Engineer: The target is a bacterial SRPBCC family protein, or possibly one domain of it: MMRTLKISTYLAADLETVKSYLMTPALLNYVVAGLMKFHPIEPNFFPSKWVEGKFSVKMFAFHFLPIGKQIVGIEFPQKSDHWVLRDNGSGSIAKTWDHLIFLESEGGGTRYTDEVSIDAGLFTLPIYIYAFIFYSYRQMRWRKLVNLNFRPLNDQLIE

The starting design is an 89-residue minibinder: NEPGRITAEFYMEKGKLKVTQIANPEKGRYSAEVDLVEEEKDERASILKSFLKVFESLEKNLPKFVGFMEEDEILYIINLAKGFLQFVQ

Predicted complex (target, then binder):
């Protein structure tokens, strides 16, 4: 049975700034760093800015432990009053990993929300608990990045 | 309406686990919604204990082994998992 979790945080950066970084694979790699690594397979590189499409990746837990392959299915739904990014993913671990990111302006900053729906059959419960921890970690790193005015990414993007 | 919170708190609302990690009276609130199924209580606790063992092992060995996760980041994960486990027991 599919299980859904929803995690929300305030980010002290305006919506257009948060949106511009969210539209880059470099940001994904930064906010998951330490807990997860995604290595692109097909295409064998990430674009500098997300476009709609399917991106095959190999996943590594804790930087070095291969745990399987995943399709990252990038979509930009346009039916919302909020800006939305969808990663409608699937792979060897989970039959369904449908991830929506909502951005809303809030008091000069941004309300950032991850909504994730997971179906992994018999493994749904452990993967669901992991997802709670994973997305909470991811949002913590978002807050750290914002506090640094995105400097770690800006230095990398110059290259 | 929402009380000011400095540390993470776990509570139940309409069968869902709610977490307030950091609360600011103005705009600093952080929240999560996690569905809990009562029939899964013991399995859920067992899984959380297993994750805690892994994370605590990483905390002891992280600087030597991984080299990129900051100590406060692994402690964040450990405290989150401990809070979740304490609440569901």
């Amino acid at each position: 049975m599919m299980r859904t979790l929803k995690i929300s945080t305030y980010l002290a950066a305006d919506l257009e700034t948060v949106k511009s970084y969210l539209m880059t694979p470099a940001l994904l790699n930064y906010v998951v760093a330490g807990l997860m690594k995604f290595h692109p397979i097909e295409p064998n590189f990430f674009p500098s800015k997300w476009v709609e499409g399917k991106f095959s990746v190999k996943m590594f837990a804790f930087h070095f432990l291969p745990i399987g392959k995943q399709i990252v299915g990038i979509e930009f739904p346009q039916k919302s009053d909020h800006w939305v990014l969808r990663d409608n993913g699937s792979g060897s671990i989970a039959k369904t990993w449908d991830h929506l990111i909502f951005l809303e302006s809030e008091g000069g900053g941004t309300r950032y929300t991850d909504e994730v729906s997971i179906d992994a059959g018999l493994f749904t419960l452990p993967i669901y608990i992991y997802a709670f921890i994973f997305y909470s970690y991811r949002q913590m790193r978002w807050r750290k990045l914002v506090n640094l005015n995105f400097r770690p990414l800006n230095d990398q993007l110059i290259e | 309406n929402e009380p000011g919170r400095i540390t993470a708190e776990f509570y139940m609302e309409k069968g869902k686990l709610k977490v307030t990690q950091i609360a600011n009276p103005e705009k600093g609130r952080y929240s999560a919604e996690v569905d809990l199924v009562e029939e899964e209580k013991d399995e859920r606790a067992s899984i959380l204990k297993s994750f805690l063992k892994v994370f605590e092992s990483l905390e002891k060995n992280l600087p030597k082994f991984v080299g990129f996760m900051e100590e406060d980041e692994i402690l964040y994960i450990i405290n989150l998992a401990k809070g979740f486990l304490q609440f569901v027991q």

How does it sit?

Analyst: Every structure and outcome here is a computer prediction, not a measurement. The binder's third strand pairs with the backbone of target Lys6 and Ser8. Its helices cover a hydrophobic surface including target Phe62, Leu125, Ile129 and Phe132, and its Asp72 and Glu73 form salt bridges with a basic patch nearby.

Engineer: With that as the template, what do p.Gln21Phe, p.Phe68Lys and p.Glu70Asp do?

Analyst: Predicted binding is reduced. The binder sits differently, with its Phe21 against target Phe132, while position 68 leaves target His63 and position 70 no longer brushes target Lys144. No single swap can be blamed.

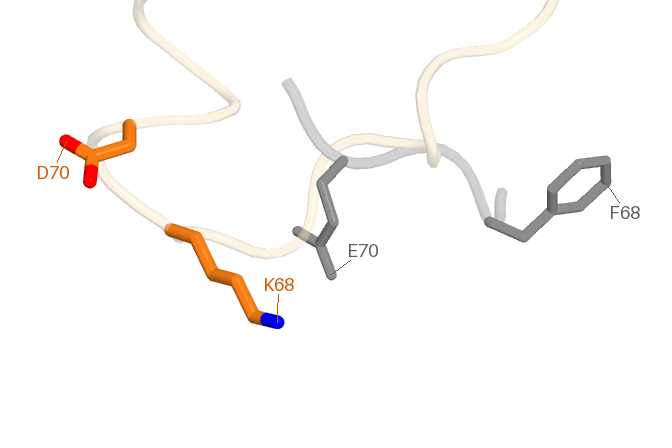
Swaps p.Phe68Lys and p.Glu70Asp, with the old binder overlaid on the new pose, old side chains gray and new ones orange; target residues, blue elsewhere, are too distant to draw. These views use one predicted model apiece and draw its polar contacts as dashes; the discussion ignores those that don't recur across predictions.

Engineer: What about p.Arg44Tyr with p.Val88Phe?

Analyst: Predicted binding is essentially unchanged, so the template stays. In the first helix, Tyr44 keeps arginine's contact with target Ile129, adds target Leu125 and hydrogen-bonds to target Arg3. Binder Asp35 loses its backbone bond to that arginine, perhaps offsetting the gain. Position 88 makes no lasting contact either way.

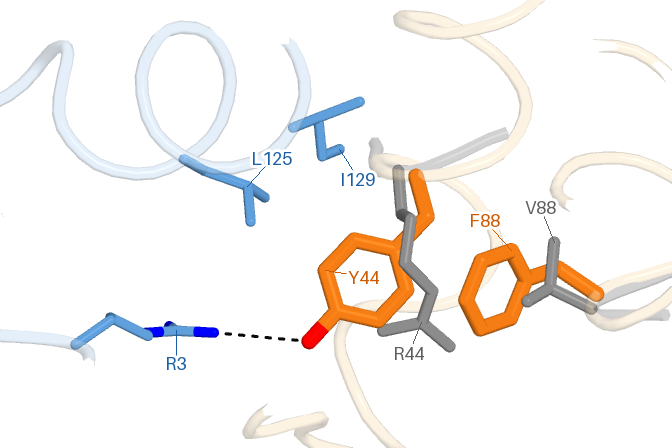
Swaps p.Arg44Tyr and p.Val88Phe, with target Arg3, Leu125 and Ile129.

Engineer: And p.Glu40Ile, p.Glu73His and p.Tyr76His?

Analyst: The calculation strongly disfavors this mutant and finds no reliable placement for it. In the template, Glu40 pairs with target Arg3, Glu73 with target Arg141 and Lys144, and Tyr76 hydrogen-bonds to target Arg143. Taking partners from these basic residues is a plausible cause.

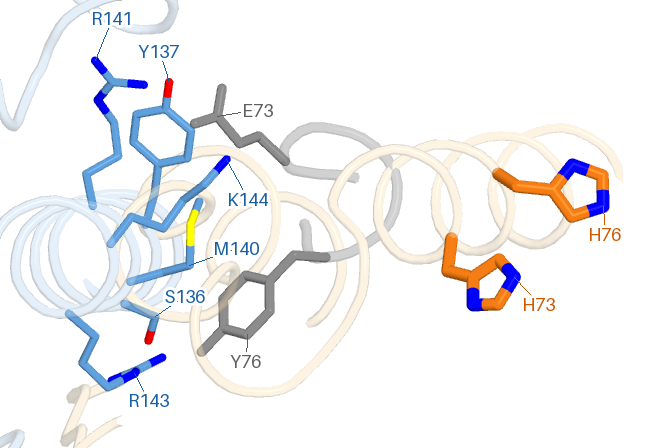
Swaps p.Glu73His and p.Tyr76His overlaid on the earlier pose, with target Ser136, Tyr137, Met140, Arg141, Arg143 and Lys144.

Engineer: How does p.Glu40Ile fare alongside p.Val66Met?

Analyst: The modelled interface deteriorates sharply. Binder Ile40 still meets target Leu125 but cannot form glutamate's salt bridge to target Arg3, and loop position 66 loses a faint contact with target Gly34. The binder shifts and its third strand comes unpaired, so the bridge may help anchor this arrangement.

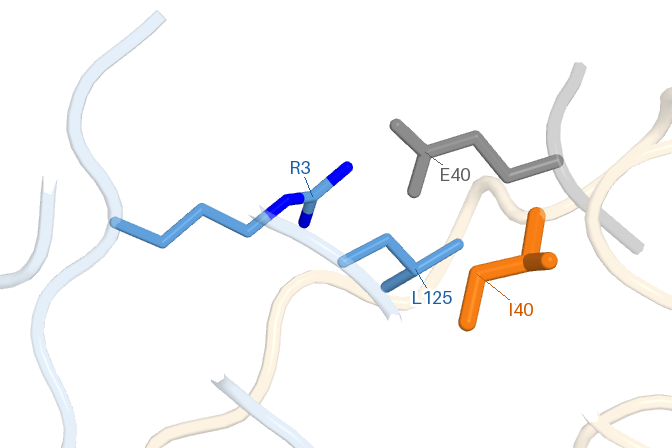
Swap p.Glu40Ile, with target Arg3 and Leu125.

Engineer: What comes of p.Phe68Gly and p.Phe84Leu?

Analyst: Predicted affinity decreases. Glycine removes the loop's packing against target His63. In the second helix, Leu84 still touches target Phe132, though without an aromatic ring, and binder Arg44 slips off target Ile129. Either swap could be responsible.

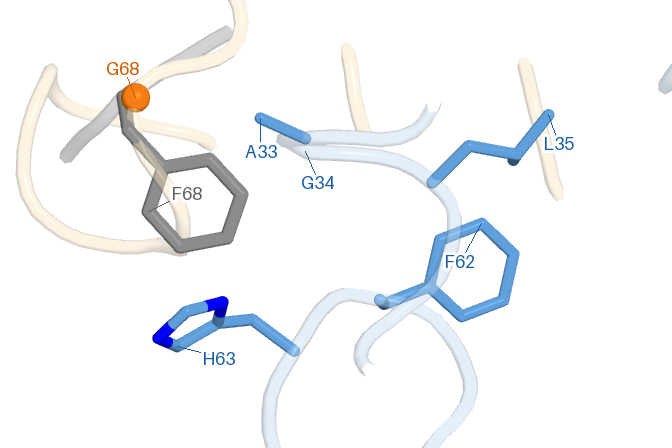
Swap p.Phe68Gly, with target Ala33, Gly34, Leu35, Phe62 and His63.

Engineer: And p.Gln21Phe with p.Gln86Lys?

Analyst: Predicted binding is greatly reduced, and no dependable pose emerges. The template's Gln21, in the second strand, only grazes target Ser136 and Arg143, and its Gln86 has no stable contact, so lost contacts explain little. Both mutants carrying Phe21 fare poorly, which casts suspicion on that bulky ring without isolating it.

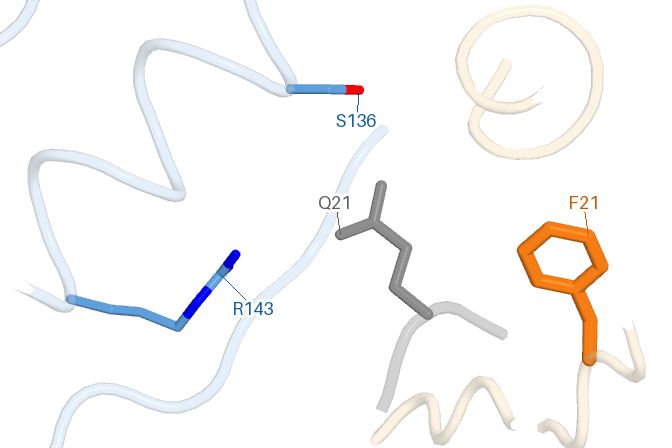
Swap p.Gln21Phe overlaid on the earlier pose, with target Ser136 and Arg143.

Engineer: What happens with p.Lys27Val and p.Ile47Val?

Analyst: Predicted affinity holds about level. Loop position 27 trades target Tyr10 for target Arg143. The binder's shorter Val47 retains target Pro126 and Ile129 but loses Leu125, while its Phe68 gains a backbone bond to target Gly34. These small changes may cancel.

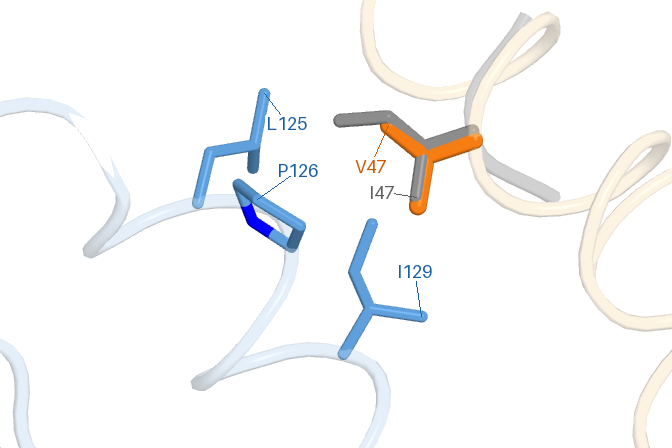
Swap p.Ile47Val, with target Leu125, Pro126 and Ile129.

Engineer: How about p.Lys18Gln with p.Arg44Tyr?

Analyst: The modelled interface improves, and this mutant becomes the template. Binder Tyr44 again lies against target Leu125 and Ile129 and bonds to target Arg3, which lets go of the binder's Asp35 backbone. A ring with a polar tip seems suited to this edge of the hydrophobic patch. Yet the same tyrosine brings no gain alongside p.Val88Phe, so the accompanying swap appears to matter. Contacts don't show why, since second-strand position 18 has no steady partner before or after.

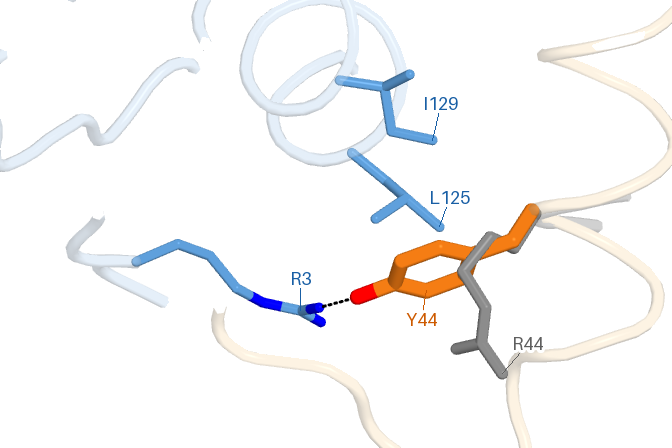
Swap p.Arg44Tyr, with target Arg3, Leu125 and Ile129.

Engineer: On that template, what do p.Lys64Glu and p.Phe68Gly do?

Analyst: The calculation has no clear preference, and neither is kept. Binder Glu64 newly grazes target Phe64, while Gly68 gives up target His63. The first helix loses some packing as binder Tyr76 gains contacts with target Ser136 and Tyr137. The ring at 68 looks dispensable here.

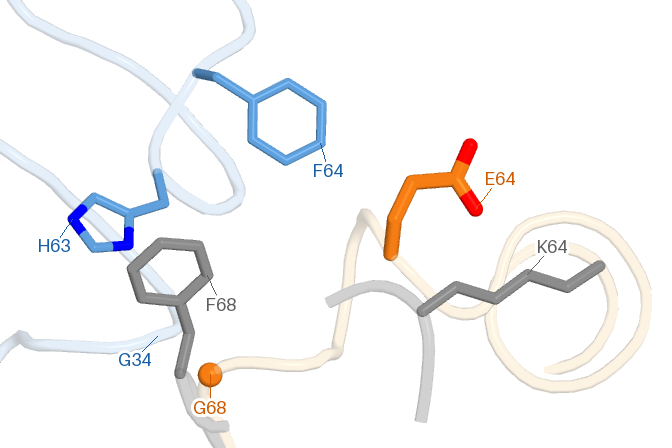
Swaps p.Phe68Gly and p.Lys64Glu, with target Gly34, His63 and Phe64.

Engineer: And p.Glu33His with p.Tyr76His?

Analyst: That pair is disfavored by the calculation. Binder His33 preserves the backbone pairing with target Lys6. Binder His76 keeps target Met140 but loses target Ser136 and the hydrogen bond to target Arg143. Histidine's shorter reach may be the cost, despite a new salt bridge from binder Glu70 to target Lys144.

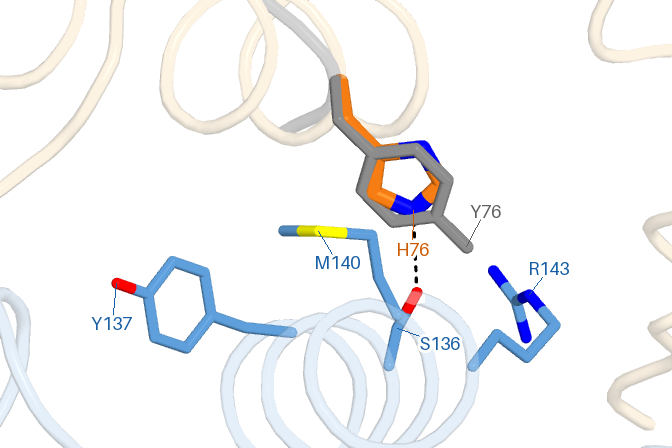
Swap p.Tyr76His, with target Ser136, Tyr137, Met140 and Arg143.

Engineer: What of p.Lys14Asn, p.Asp35Lys and p.Phe68Gly?

Analyst: Predicted binding is reduced by these loop swaps. Binder Lys35 keeps the backbone bond to target Tyr128, but loses aspartate's packing there and its bond to the backbone of target Thr4. A positive charge near target Arg3 may also be unwelcome. Binder Gly68 exchanges target His63 for a glancing touch on target Arg141, and position 14 stays out of contact.

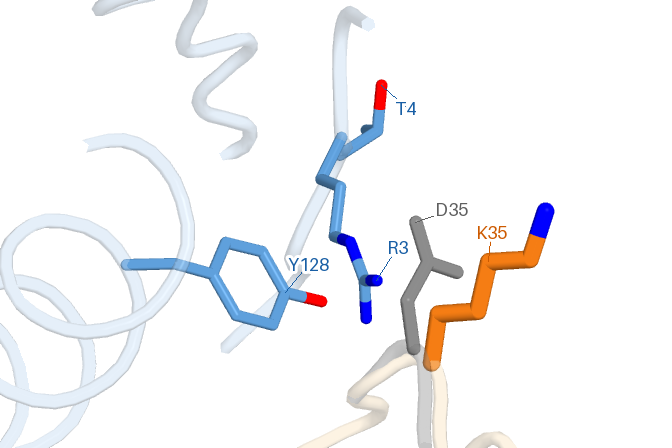
Swap p.Asp35Lys, with target Arg3, Thr4 and Tyr128.

Engineer: How do p.Met12Asp, p.Ser46Lys and p.Ile74Val fare?

Analyst: Predicted affinity increases, and all three enter the template. The binder shifts so that its first strand takes over the pairing: its Thr7 bonds with target Ser8 backbone to backbone, its Ile6 rests on target Ile7, and its Arg5 backbone bonds to target Thr9. Third-strand Arg29 and Tyr30 lose contacts. None of the replaced residues had a steady partner, and of the new ones only Asp12, in a loop, skims target Met2 and Arg3. Attraction to that arginine might encourage the shift, but the contacts leave the cause open.

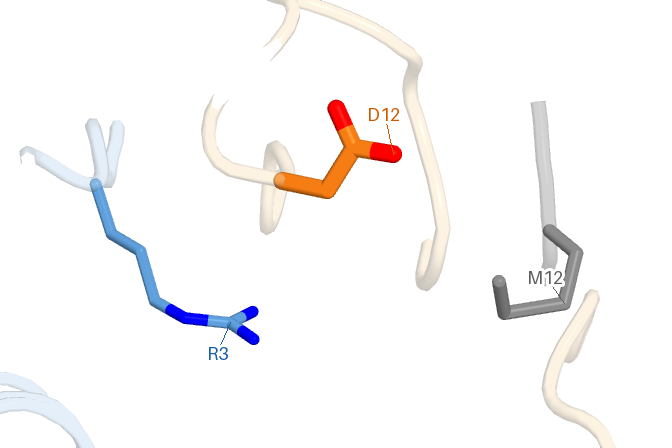
Swap p.Met12Asp, with the old binder overlaid on the new pose beside target Arg3.

Engineer: From there, what about p.Tyr11Gln, p.Phe68Ile and p.Leu80Glu?

Analyst: The modelled interface deteriorates severely. The template's Tyr11 pairs with target Thr4 and lies against target Thr4 and Lys6; glutamine does neither. Binder Ile68 keeps target His63 but loses Gly34 and Phe62. Binder Glu80 hydrogen-bonds to target Ser136 but abandons leucine's packing on target Phe132 and Ile133, a surface likely to resist a buried charge. Pairing reverts to the third strand.

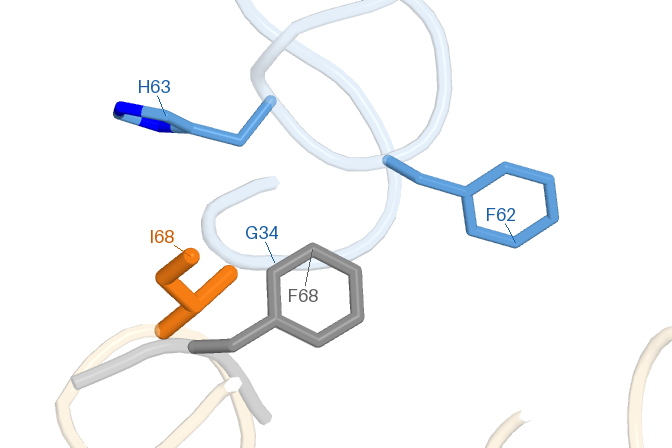
Swap p.Phe68Ile, with target Gly34, Phe62 and His63.

Engineer: And p.Ala8Leu with p.Tyr11Gly?

Analyst: Predicted affinity decreases steeply. Binder position 8 loses target Phe132, position 11 loses target Thr4, Lys6 and Tyr128, and the first strand disengages as the binder shifts. Leucine may be too large for alanine's space, while glycine removes a ring and tends to weaken strands. Their effects can't be separated.

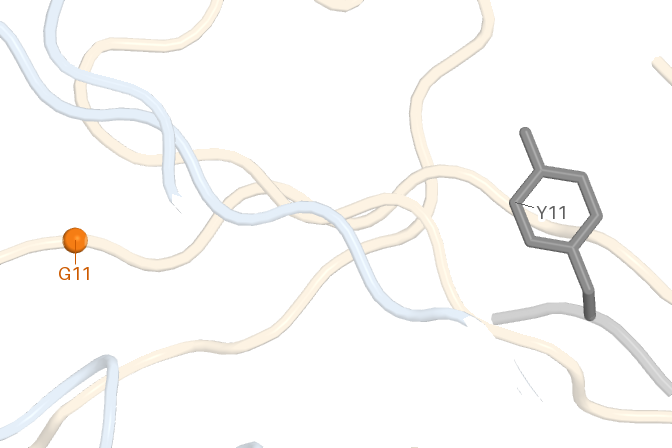
Swap p.Tyr11Gly, with the old binder overlaid on the new pose and no target residue near enough to draw.

Engineer: What do p.Arg5Gln, p.Glu39Lys and p.Phe68Gly give?

Analyst: Predicted binding is about the same, so the template stands. Binder Gln5 keeps the bond to target Thr9, presumably because it uses the binder's backbone. Position 39 has no lasting contact either way. Binder Gly68 loses target Phe62 and His63 and only skims target Gly34, but neighbouring Met69 now reaches target Phe62, possibly compensating.

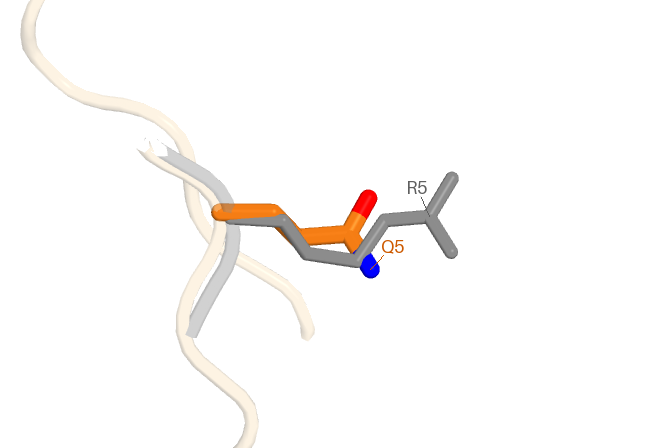
Swap p.Arg5Gln, with no target residue near enough to draw.

Engineer: And p.Thr7Pro, p.Asp12Met and p.Gln18Lys?

Analyst: This mutant is heavily disfavored by the calculation. Binder Pro7 loses the pairing with target Ser8, plausibly because proline has no backbone amide hydrogen to donate. The other swaps restore starting residues, removing Asp12's light contacts and the hydrogen bond Gln18 makes to target Arg3 in this template. The binder shifts, bringing its third strand back to the target.

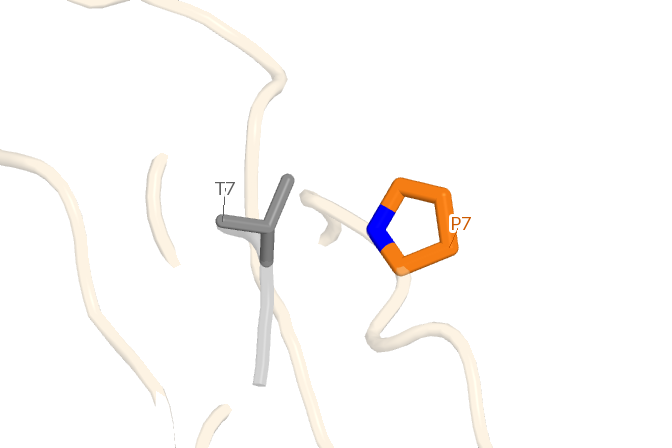
Swap p.Thr7Pro, with the old binder overlaid on the new pose and no target residue near enough to draw.

Engineer: Which design comes out best overall?

Analyst: The one carrying p.Met12Asp, p.Lys18Gln, p.Arg44Tyr, p.Ser46Lys and p.Ile74Val. Its predicted binding is greatly improved over the start, and its interface is modelled with confidence: NEPGRITAEFYDEKGKLQVTQIANPEKGRYSAEVDLVEEEKDEYAKILKSFLKVFESLEKNLPKFVGFMEEDEVLYIINLAKGFLQFVQ

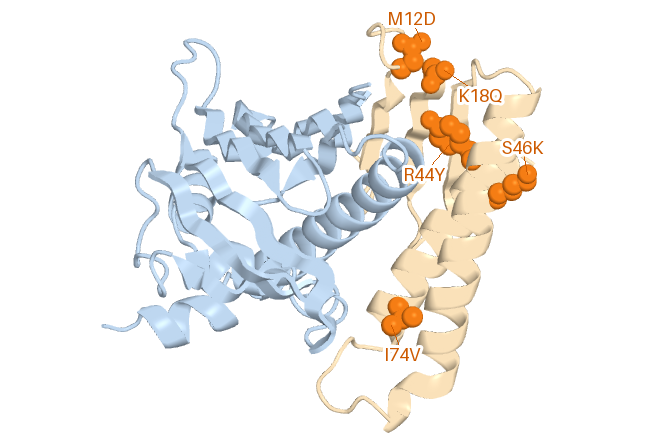
The whole final complex, with the target pale blue, the binder pale orange and side chains that differ from the start as orange spheres.

Engineer: So what does this target want from a binder?

Analyst: The predictions favor a strand paired with target Thr4, Lys6 and Ser8, supplied here by binder Tyr11, Glu9 and Thr7. That strand carries small Ala8 and aromatic Phe10 against target Phe132, with binder Glu13 and Gln18 nearby as acidic and polar partners for target Arg3.

They also favor broad hydrophobic cover. Binder Tyr44, Ile47, Leu48 and Phe51 surround target Ile129; binder Val54, Phe55 and Leu58 meet target Phe62; and binder Ile77, Leu80 and Phe84 cover target Phe132, Ile133 and Tyr137. At the basic patch, acids at binder positions 72 and 73 suit target Arg141 and Lys144, and tyrosine at 76 reaches target Arg143.

The calculation disfavors mutants that put proline or a bulkier position 8 in the pairing strand, remove Tyr11 or Tyr76, introduce Phe21, place a charge at 80, or strip acids facing the target's basic residues. Those swaps all come with others, so each warning is an inference.